Target, a winged helix-turn-helix transcriptional regulator from Actinomycetes: MCASRGVLQHVTGRWSALIVVALLENNAPMRFAAIRRRVDGISDRMLSQTLGQIEREGIVVRTVHSTIPPHVEYGLTALGQKIAEPLTALIGIIESELPHVLAAQKAFDDADERRS

Starting nanobody, numbered sequentially along the chain: QVQLQESGGGLVQAGGSLRLSCAASGRTDDLSTVGWFRQAPGKEREFVTAINLYRDVTNYADSVKGRFTISRDNAKNTAYLQMNSLKPEDTAVYYCAGSFIQLTRKPEDYDYWGQGTQVTVSS

Predicted starting complex, target first:
């Protein structure tokens, strides 16, 4: 159970989740720059670190097609697709329910101000 | 540690049909994609079609769209290539290939290959 919690933390992390969702929605492997464009706000360093981690976990494969000129792509494994599916659904629910979440936050914050 | 075996090749007249099968055995749980490639004499191996085993996404080379159909039966670990309206230029050795990653047209992304089955289309 402890090992699975560590993997859960990694794959549900902001950048990991967005990267695997981007790859799933693309339905084909992607180059580093293409992933960066799909994952708003990620830096090159963070993308490289996150890709390395999910590669180590067997979620993506890094493929070198050529070195001159450099052509490298990342693609989801079977495991990666199985993980990315529920993450895509979860993100979709959060996006569709965001007004409800924001209203609840406001109601809580308004009640808390009256106690101060 | 995946083995792929093609079957169903043969000789057919132009306009005819053939159905190829690709049976997968061994550690098939890691397969994400099954593809078909073909190689005519004196030519490089070319992409024909592929199917994603998890999302029902397919891809076809332009030269075979509307004539060829890829399908799968995951319970039998088998992919099928239905080839209709065959032309002499479809003559080639057809290879089944398996990949660990989501659908790709690139042969270097395929980790396992069958021995090939000859398809010959006479005019």
């Amino acid at each position: 159970m402890c090992a699975s919690r560590g993997v859960l933390q990694h794959v549900t992390g902001r950048w990991s989740a967005l990267i695997v969702v981007a790859l799933l929605e693309n339905n084909a492997p992607m180059r580093f720059a293409a992933i960066r464009r799909r994952v708003d706000g990620i830096s090159d360093r963070m993308l490289s670190q996150t890709l390395g981690q999910i590669e180590r976990e067997g979620i993506v494969v890094r493929t070198v097609h050529s070195t001159i000129p450099p052509h490298v792509e990342y693609g989801l494994t079977a495991l990666g697709q199985k993980i990315a599916e529920p993450l895509t659904a979860l993100i979709g629910i959060i996006e569709s329910e965001l007004p409800h979440v924001l209203a609840a936050q406001k109601a809580f914050d308004d009640a808390d101000e009256r106690r101060s | 540690q995946v083995q792929l075996q093609e079957s169903g090749g043969g000789l057919v007249q132009a306009g005819g049909s053939l159905r190829l099968s690709c049976a997968a055995s061994g550690r098939t749980d890691d397969l994400s994609t099954v593809g078909w490639f073909r190689q005519a004499p004196g030519k490089e191996r070319e992409f024909v079609t592929a199917i994603n085993l998890y999302r029902d996404v397919t891809n076809y080379a332009d030269s075979v769209k509307g004539r060829f159909t890829i399908s799968r039966d995951n319970a039998k670990n088998t992919a099928y290539l239905q080839m209709n309206s065959l032309k002499p230029e479809d003559t080639a050795v057809y290879y089944c290939a398996g990949s660990f990653i989501q659908l790709t047209r690139k042969p270097e992304d395929y980790d396992y290959w069958g021995q090939g089955t000859q398809v010959t289309v006479s005019s």

All structures and effects described here were predicted by modelling, and none was measured experimentally.

## Mutant 1: Y54R, R55H, I101L and K106G

Together, Y54R, R55H, I101L and K106G left the binder's predicted hold on the target far looser than that of the starting design, which remained the running best. In CDR2, Tyr54 had packed against target Ala78 and Lys82, and Arg55 had formed a salt bridge with Glu85. In CDR3, Ile101 had rested on target Val61, Gly75 and Leu76, and Lys106 had paired with Glu73. The mutant could not be placed reliably, and the loss could not be assigned to any one substitution.

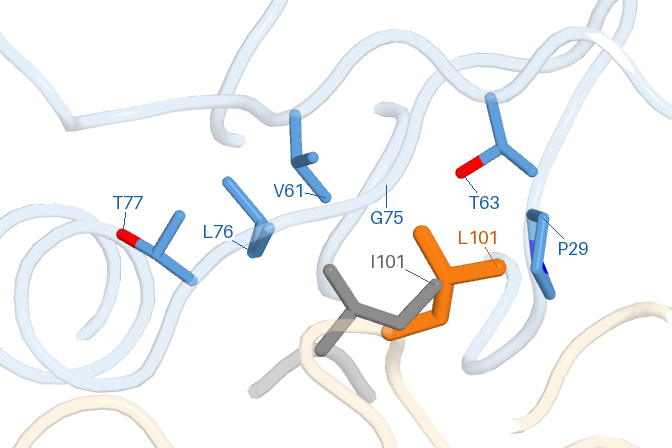
I101L near target Val61, Gly75 and Leu76, with the old side chain in gray, the new one in orange and target residues in blue. Throughout, dashed lines are the polar contacts of just the one model drawn; the text goes by what most predictions agree on, which may be fewer bonds.

## Mutant 2: L103Y

The model indicated that L103Y greatly weakened the interface with the target. Leu103 in CDR3 had only grazed the target loop of Asn27, Ala28 and Pro29, and the tyrosine mutant had no dependable binding mode. Such light contact did not explain so large a loss, although the bigger ring may have disturbed CDR3.

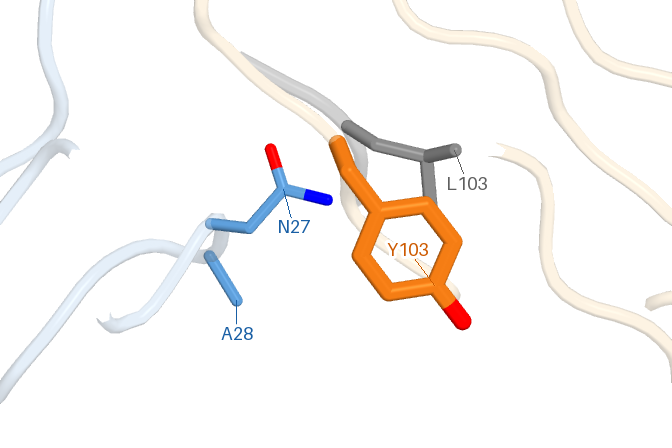
L103Y beside target Asn27 and Ala28.

## Mutant 3: N52Q

N52Q yielded a binder predicted to grip the target far less firmly than the running best. Asn52 in CDR2 had hydrogen-bonded to Gln81 on a target helix, whereas the mutant's position was uncertain. Glutamine keeps the amide but adds a methylene, suggesting that this contact depended on side-chain length.

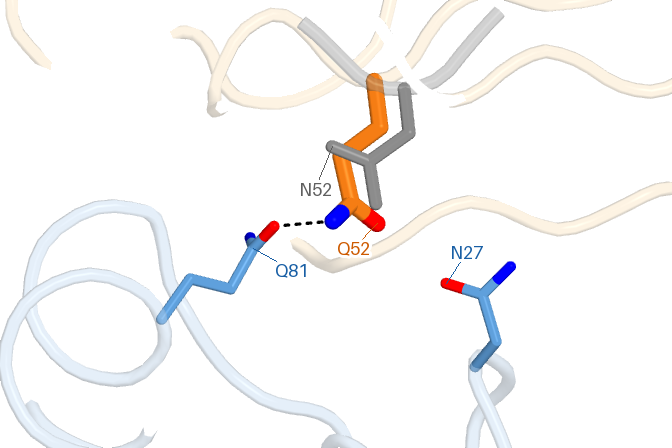
N52Q with target Asn27 and Gln81.

## Mutant 4: I101Y

Applied to the running best, I101Y strongly disfavored binding in the model. Binder Ile101 had packed against the target strand residues Val61, Gly75 and Leu76. No reliable complex was obtained with tyrosine, whose ring was probably too large for a space suited to a compact, β-branched side chain.

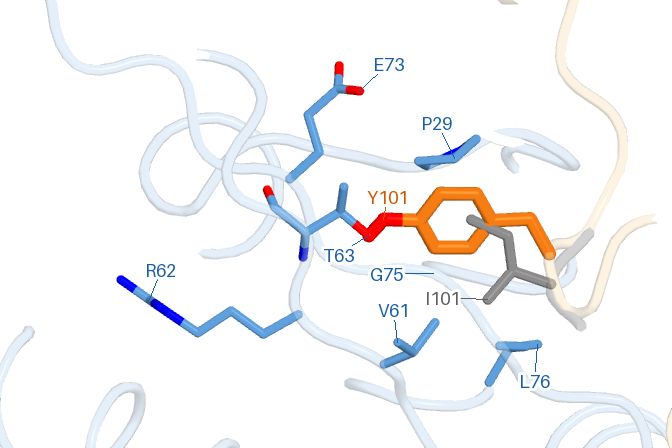
I101Y among target Pro29, Val61, Thr63, Gly75 and Leu76.

## Mutant 5: V57P

With V57P, the binder was predicted to bind much worse. Val57 in CDR2 had leaned on target Asn27, and the mutant found no well-defined placement. Proline removes a backbone NH and restricts the chain, so it may have distorted the segment that also carries Asn52 and Arg55.

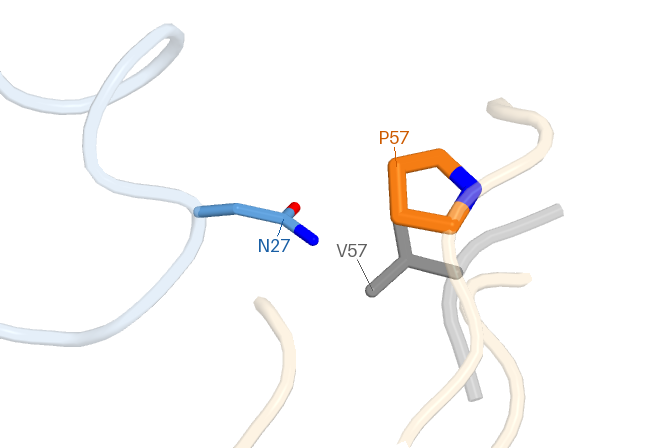
V57P next to target Asn27.

## Mutant 6: Q102W

Under Q102W, predicted binding to the target was far worse. Gln102 in CDR3 had hydrogen-bonded to the backbone of target Leu23 and Leu76 and packed against Asn27, Ala28, Pro29, Gly75 and Leu76. Its own main chain had also bonded to that of Leu76. The mutant could not be positioned with any certainty, plausibly because a rigid indole cannot reproduce the hydrogen bonding of a slender amide.

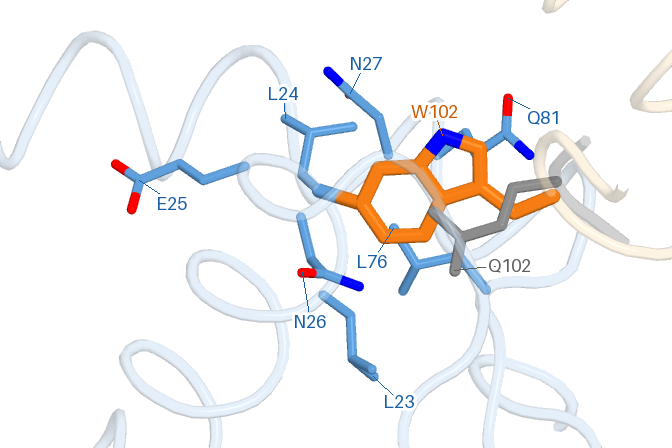
Q102W with target Leu23, Leu24, Asn27, Leu76 and Gln81.

## Mutant 7: R55F

R55F left the modelled hold on the target much looser than in the running best. Binder Arg55 had combined packing on target Leu24, a hydrogen bond to Asn27 and the salt bridge with Glu85. No trustworthy arrangement emerged for the mutant. Phenylalanine could in principle pack on a leucine but supplies neither charge nor hydrogen-bond donors, suggesting that the polar contacts mattered.

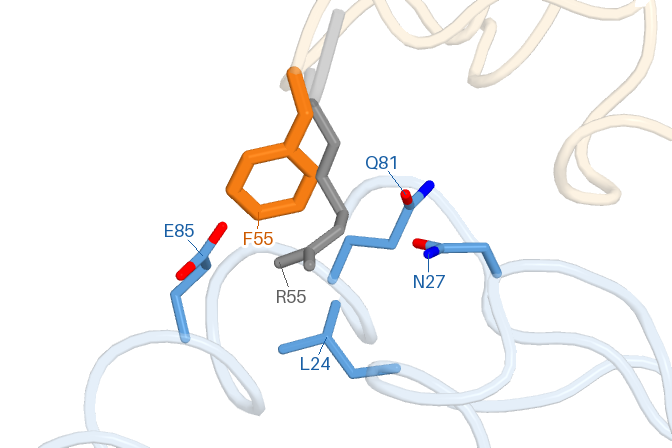
R55F, laid onto the earlier design's pose, near target Leu24, Asn27, Gln81 and Glu85.

## Mutant 8: N52Q, Y54L, R55H and Q102Y

According to the model, the combination of N52Q, Y54L, R55H and Q102Y severely weakened the interface and left the binding mode unresolved. It altered the binder residues that had engaged target Gln81, Lys82 and Glu85, along with the glutamine that had bonded to the Leu23 and Leu76 backbone. N52Q had been very damaging alone, but the share of each substitution here was unknown.

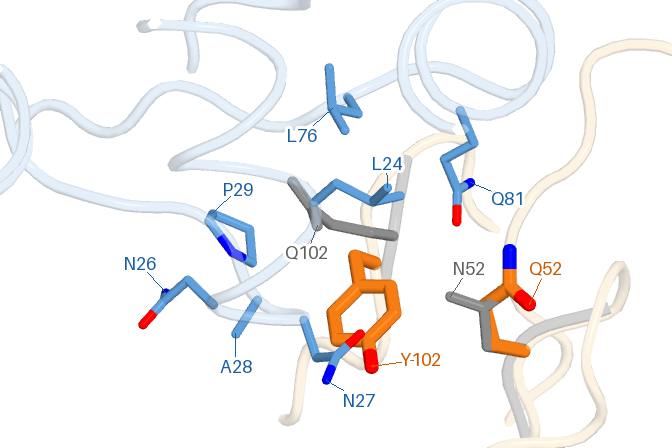
Q102Y and N52Q, laid onto the earlier design's pose, with target Asn27, Pro29, Leu76 and Gln81.

## Mutant 9: V57W

V57W gave a binder expected to grip the target less firmly than the running best. The valine's packing on target Asn27 gave way to an uncertain placement, although the penalty was smaller than with proline. The two results suggested that binder position 57 suited a modest side chain on an ordinary backbone.

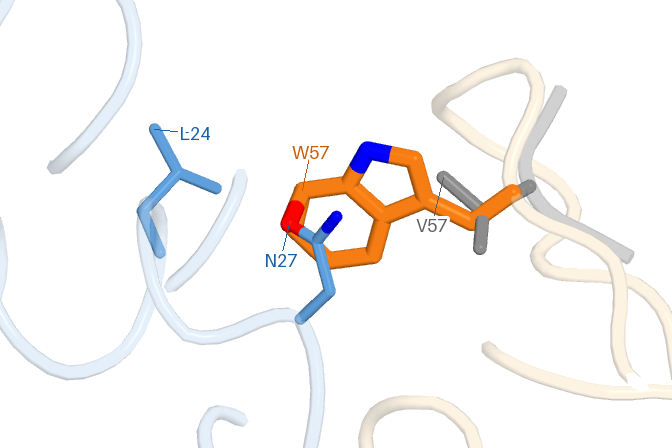
V57W near target Leu24 and Asn27.

## Mutant 10: Q102S

Introduced into the running best, Q102S was computed to disfavor binding strongly, and no credible complex was found. Serine is polar but was probably too short to reach the backbone of target Leu23 and Leu76 or to pack along the Asn27 loop. Excess bulk was therefore not the only way to lose the contribution of binder Gln102.

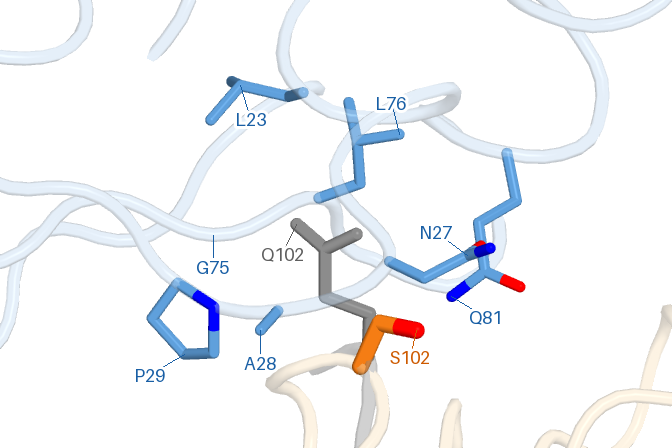
Q102S with target Leu23, Asn27, Pro29 and Leu76.

## Mutant 11: S32L

With S32L, the binder ended up binding better in the model, and this mutant became the running best. Ser32 in CDR1 had hydrogen-bonded to target Gln81 and the backbone of Ala78, whereas leucine packed on Thr77 and Ala78. Elsewhere, binder Arg55 gained packing on Gln81, Tyr54 lost its packing on Ala78 and Lys82, and Ile101 lost contact with Gly75. Covering the small nonpolar patch at the start of the target helix apparently outweighed these losses and the serine's hydrogen bonds.

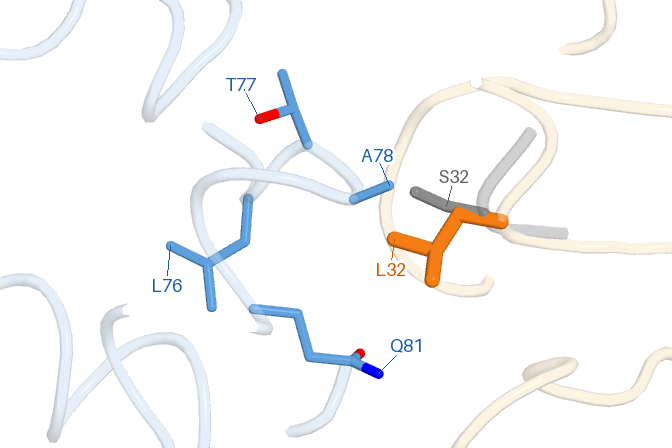
S32L with target Leu76, Thr77, Ala78 and Gln81.

## Mutant 12: Q102F

Under Q102F, computed binding was far worse than for the running best. In the Leu32 background, binder Gln102 had still bonded to the backbone of target Leu23 and Leu76 and packed on Asn27 and Ala28. The mutant's orientation could not be established. A phenyl ring cannot form those side-chain hydrogen bonds, which again pointed to a need for an amide of the right reach.

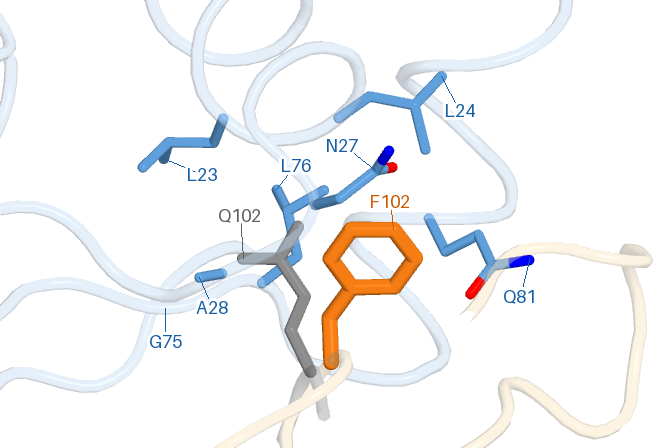
Q102F among target Leu23, Asn27, Ala28 and Leu76.

## Mutant 13: D30Y

D30Y left the predicted hold on the target about as it was and was not carried forward. Both aspartate and tyrosine at this CDR1 position only brushed target Ala78. The site appeared too peripheral for the loss of a charge or the gain of a ring to matter.

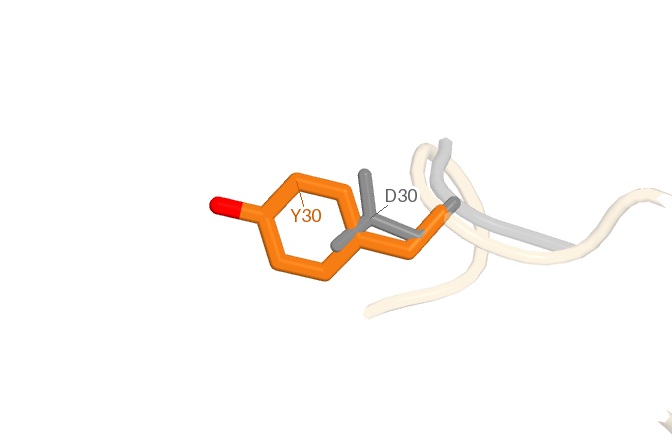
D30Y, with no target residue close enough to be drawn.

## Mutant 14: F100V

The model indicated that F100V strengthened the interface, and it joined S32L in the running best. Before and after the substitution, this CDR3 residue made only marginal contact with target Leu76, Thr77 and Ala78, so the contacts did not account for the gain. The smaller, β-branched valine may have helped the adjoining binder residues 101 and 102 settle against the target strand.

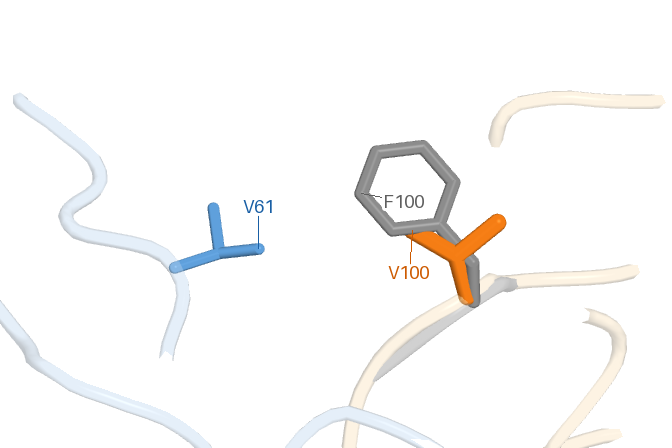
F100V with target Val61.

## Mutant 15: R105E

R105E yielded a binder predicted to grip the target about as firmly as the running best, and it was not retained at this stage. Neither arginine nor glutamate at this CDR3 position made persistent contact with the target, which probably explained why a full charge reversal was tolerated.

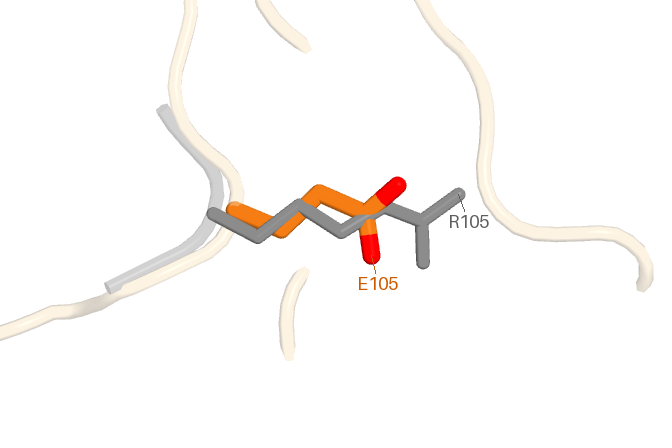
R105E, with no target residue near enough to be shown.

## Mutant 16: K106D

Applied to the running best, K106D was roughly binding-neutral in the model and was not adopted. Binder Lys106 had packed on target His65 and formed a salt bridge with Glu73, whereas aspartate hydrogen-bonded to His65. Either the new bond compensated or the salt bridge had contributed little.

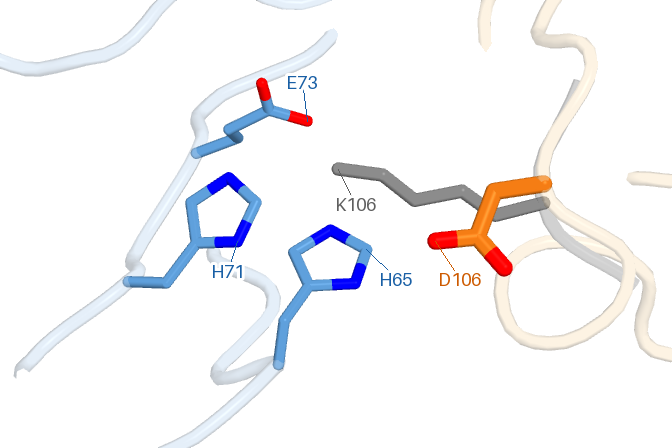
K106D with target His65, His71 and Glu73.

## Mutant 17: D29F, Y54Q, Q102L and L103F

With D29F, Y54Q, Q102L and L103F combined, the binder was predicted to bind much worse and had no clear position on the target. Binder Asp29, Tyr54 and Leu103 had made only glancing contacts in the running best, while Gln102 had bonded to the backbone of target Leu23 and Leu76. Loss of that amide was a plausible cause, but it was not isolated, and an aromatic residue at 103 had also been damaging alone.

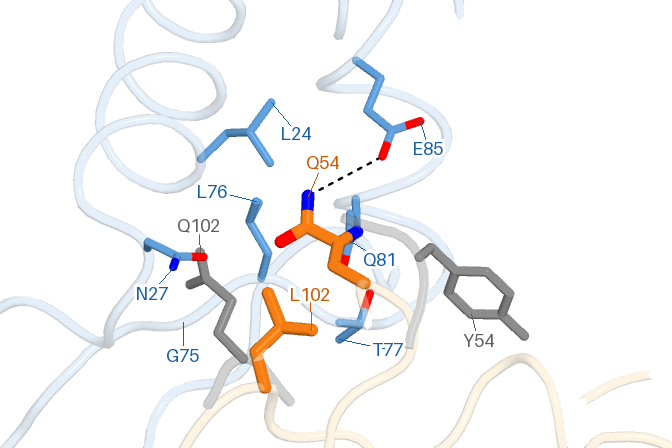
Q102L and Y54Q with target Leu24, Asn27, Leu76, Gln81 and Glu85.

## Mutant 18: D29E, I101T, R105E and D109G

Under D29E, I101T, R105E and D109G, predicted binding was better, and all four entered the running best. Binder Thr101 kept the isoleucine's packing on target Val61 and added a hydrogen bond to the Leu76 backbone. Binder Asp109 had lain close to the like-charged target Glu73, whereas glycine carried no charge and merely skimmed His65. Binder Glu29 still only grazed Ala78, and Glu105 made no lasting contact.

Elsewhere, binder Gln102 gained packing on target Pro29 but lost its main-chain bond with Leu76, and Lys106 lost its salt bridge with Glu73. The new threonine bond and relief of charge repulsion were both plausible contributors, but neither was tested separately. R105E alone had made little difference.

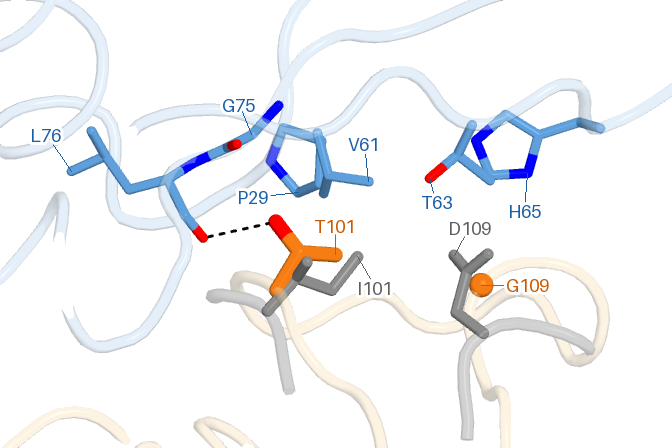
I101T and D109G with target Val61, Thr63, His65 and Leu76.

## Mutant 19: E108Y

E108Y left the modelled hold on the target essentially as it was and was not kept. In the running best, Glu108 of CDR3 had made only faint contact with target Thr63 and His65, whereas tyrosine packed on His65 and His71. Extra packing on these histidines apparently brought no net benefit.

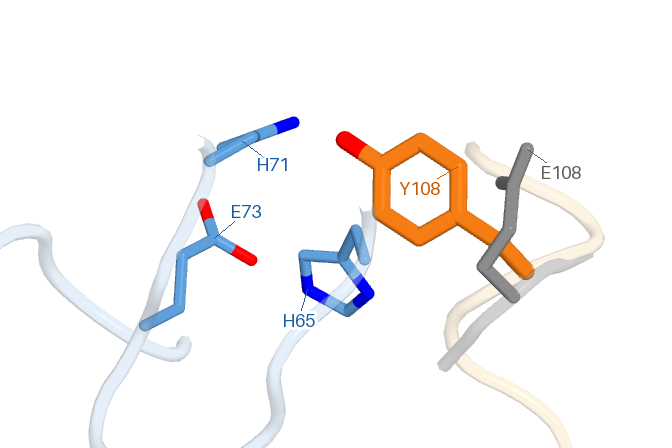
E108Y with target His65, His71 and Glu73.

## Final design

Mutant 18 was the best design overall, with a well-defined modelled interface and predicted binding far better than that of the starting nanobody. It carried D29E, S32L, F100V, I101T, R105E and D109G.

Final sequence: QVQLQESGGGLVQAGGSLRLSCAASGRTEDLLTVGWFRQAPGKEREFVTAINLYRDVTNYADSVKGRFTISRDNAKNTAYLQMNSLKPEDTAVYYCAGSVTQLTEKPEGYDYWGQGTQVTVSS

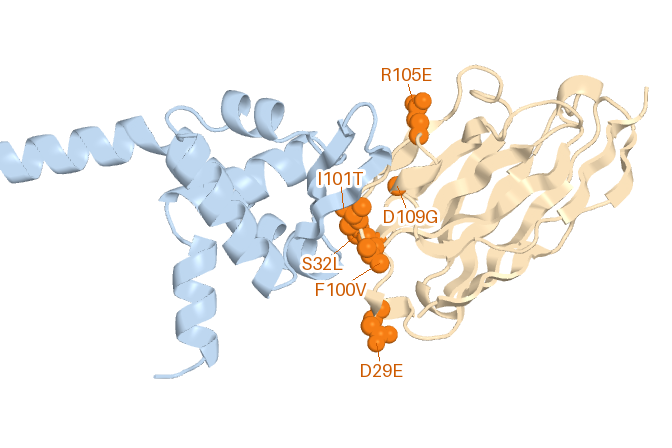
The whole final complex, with the target in pale blue, the binder in pale orange and side chains that differ from the start as orange spheres.

## What the predictions favored

The predictions favored a binder that satisfied the target backbone at Leu23 and Leu76 with a glutamine at position 102, which also packed along the Asn27–Pro29 loop. Beside it, they favored a compact, β-branched residue at 101 over target Val61. Threonine there also bonded to Leu76, although its benefit was seen only in combination.

On the target's helical side, the preferred binder residues were leucine at 32 against Thr77, Ala78 and Gln81, and the short amide of asparagine at 52 for Gln81. Arginine at 55 linked Leu24, Asn27 and Glu85, and valine at 57 rested on Asn27. Valine was also preferred to phenylalanine at 100, despite little direct contact.

The predictions argued against replacing binder Gln102, lengthening Asn52, placing proline at 57, or introducing the large aromatics tried at 55, 57, 101 and 103. Leaving out an acidic residue at 109, near target Glu73, may also have helped. Binder positions 30, 105, 106 and 108 tolerated changes of charge or size, but none of these alone improved predicted binding.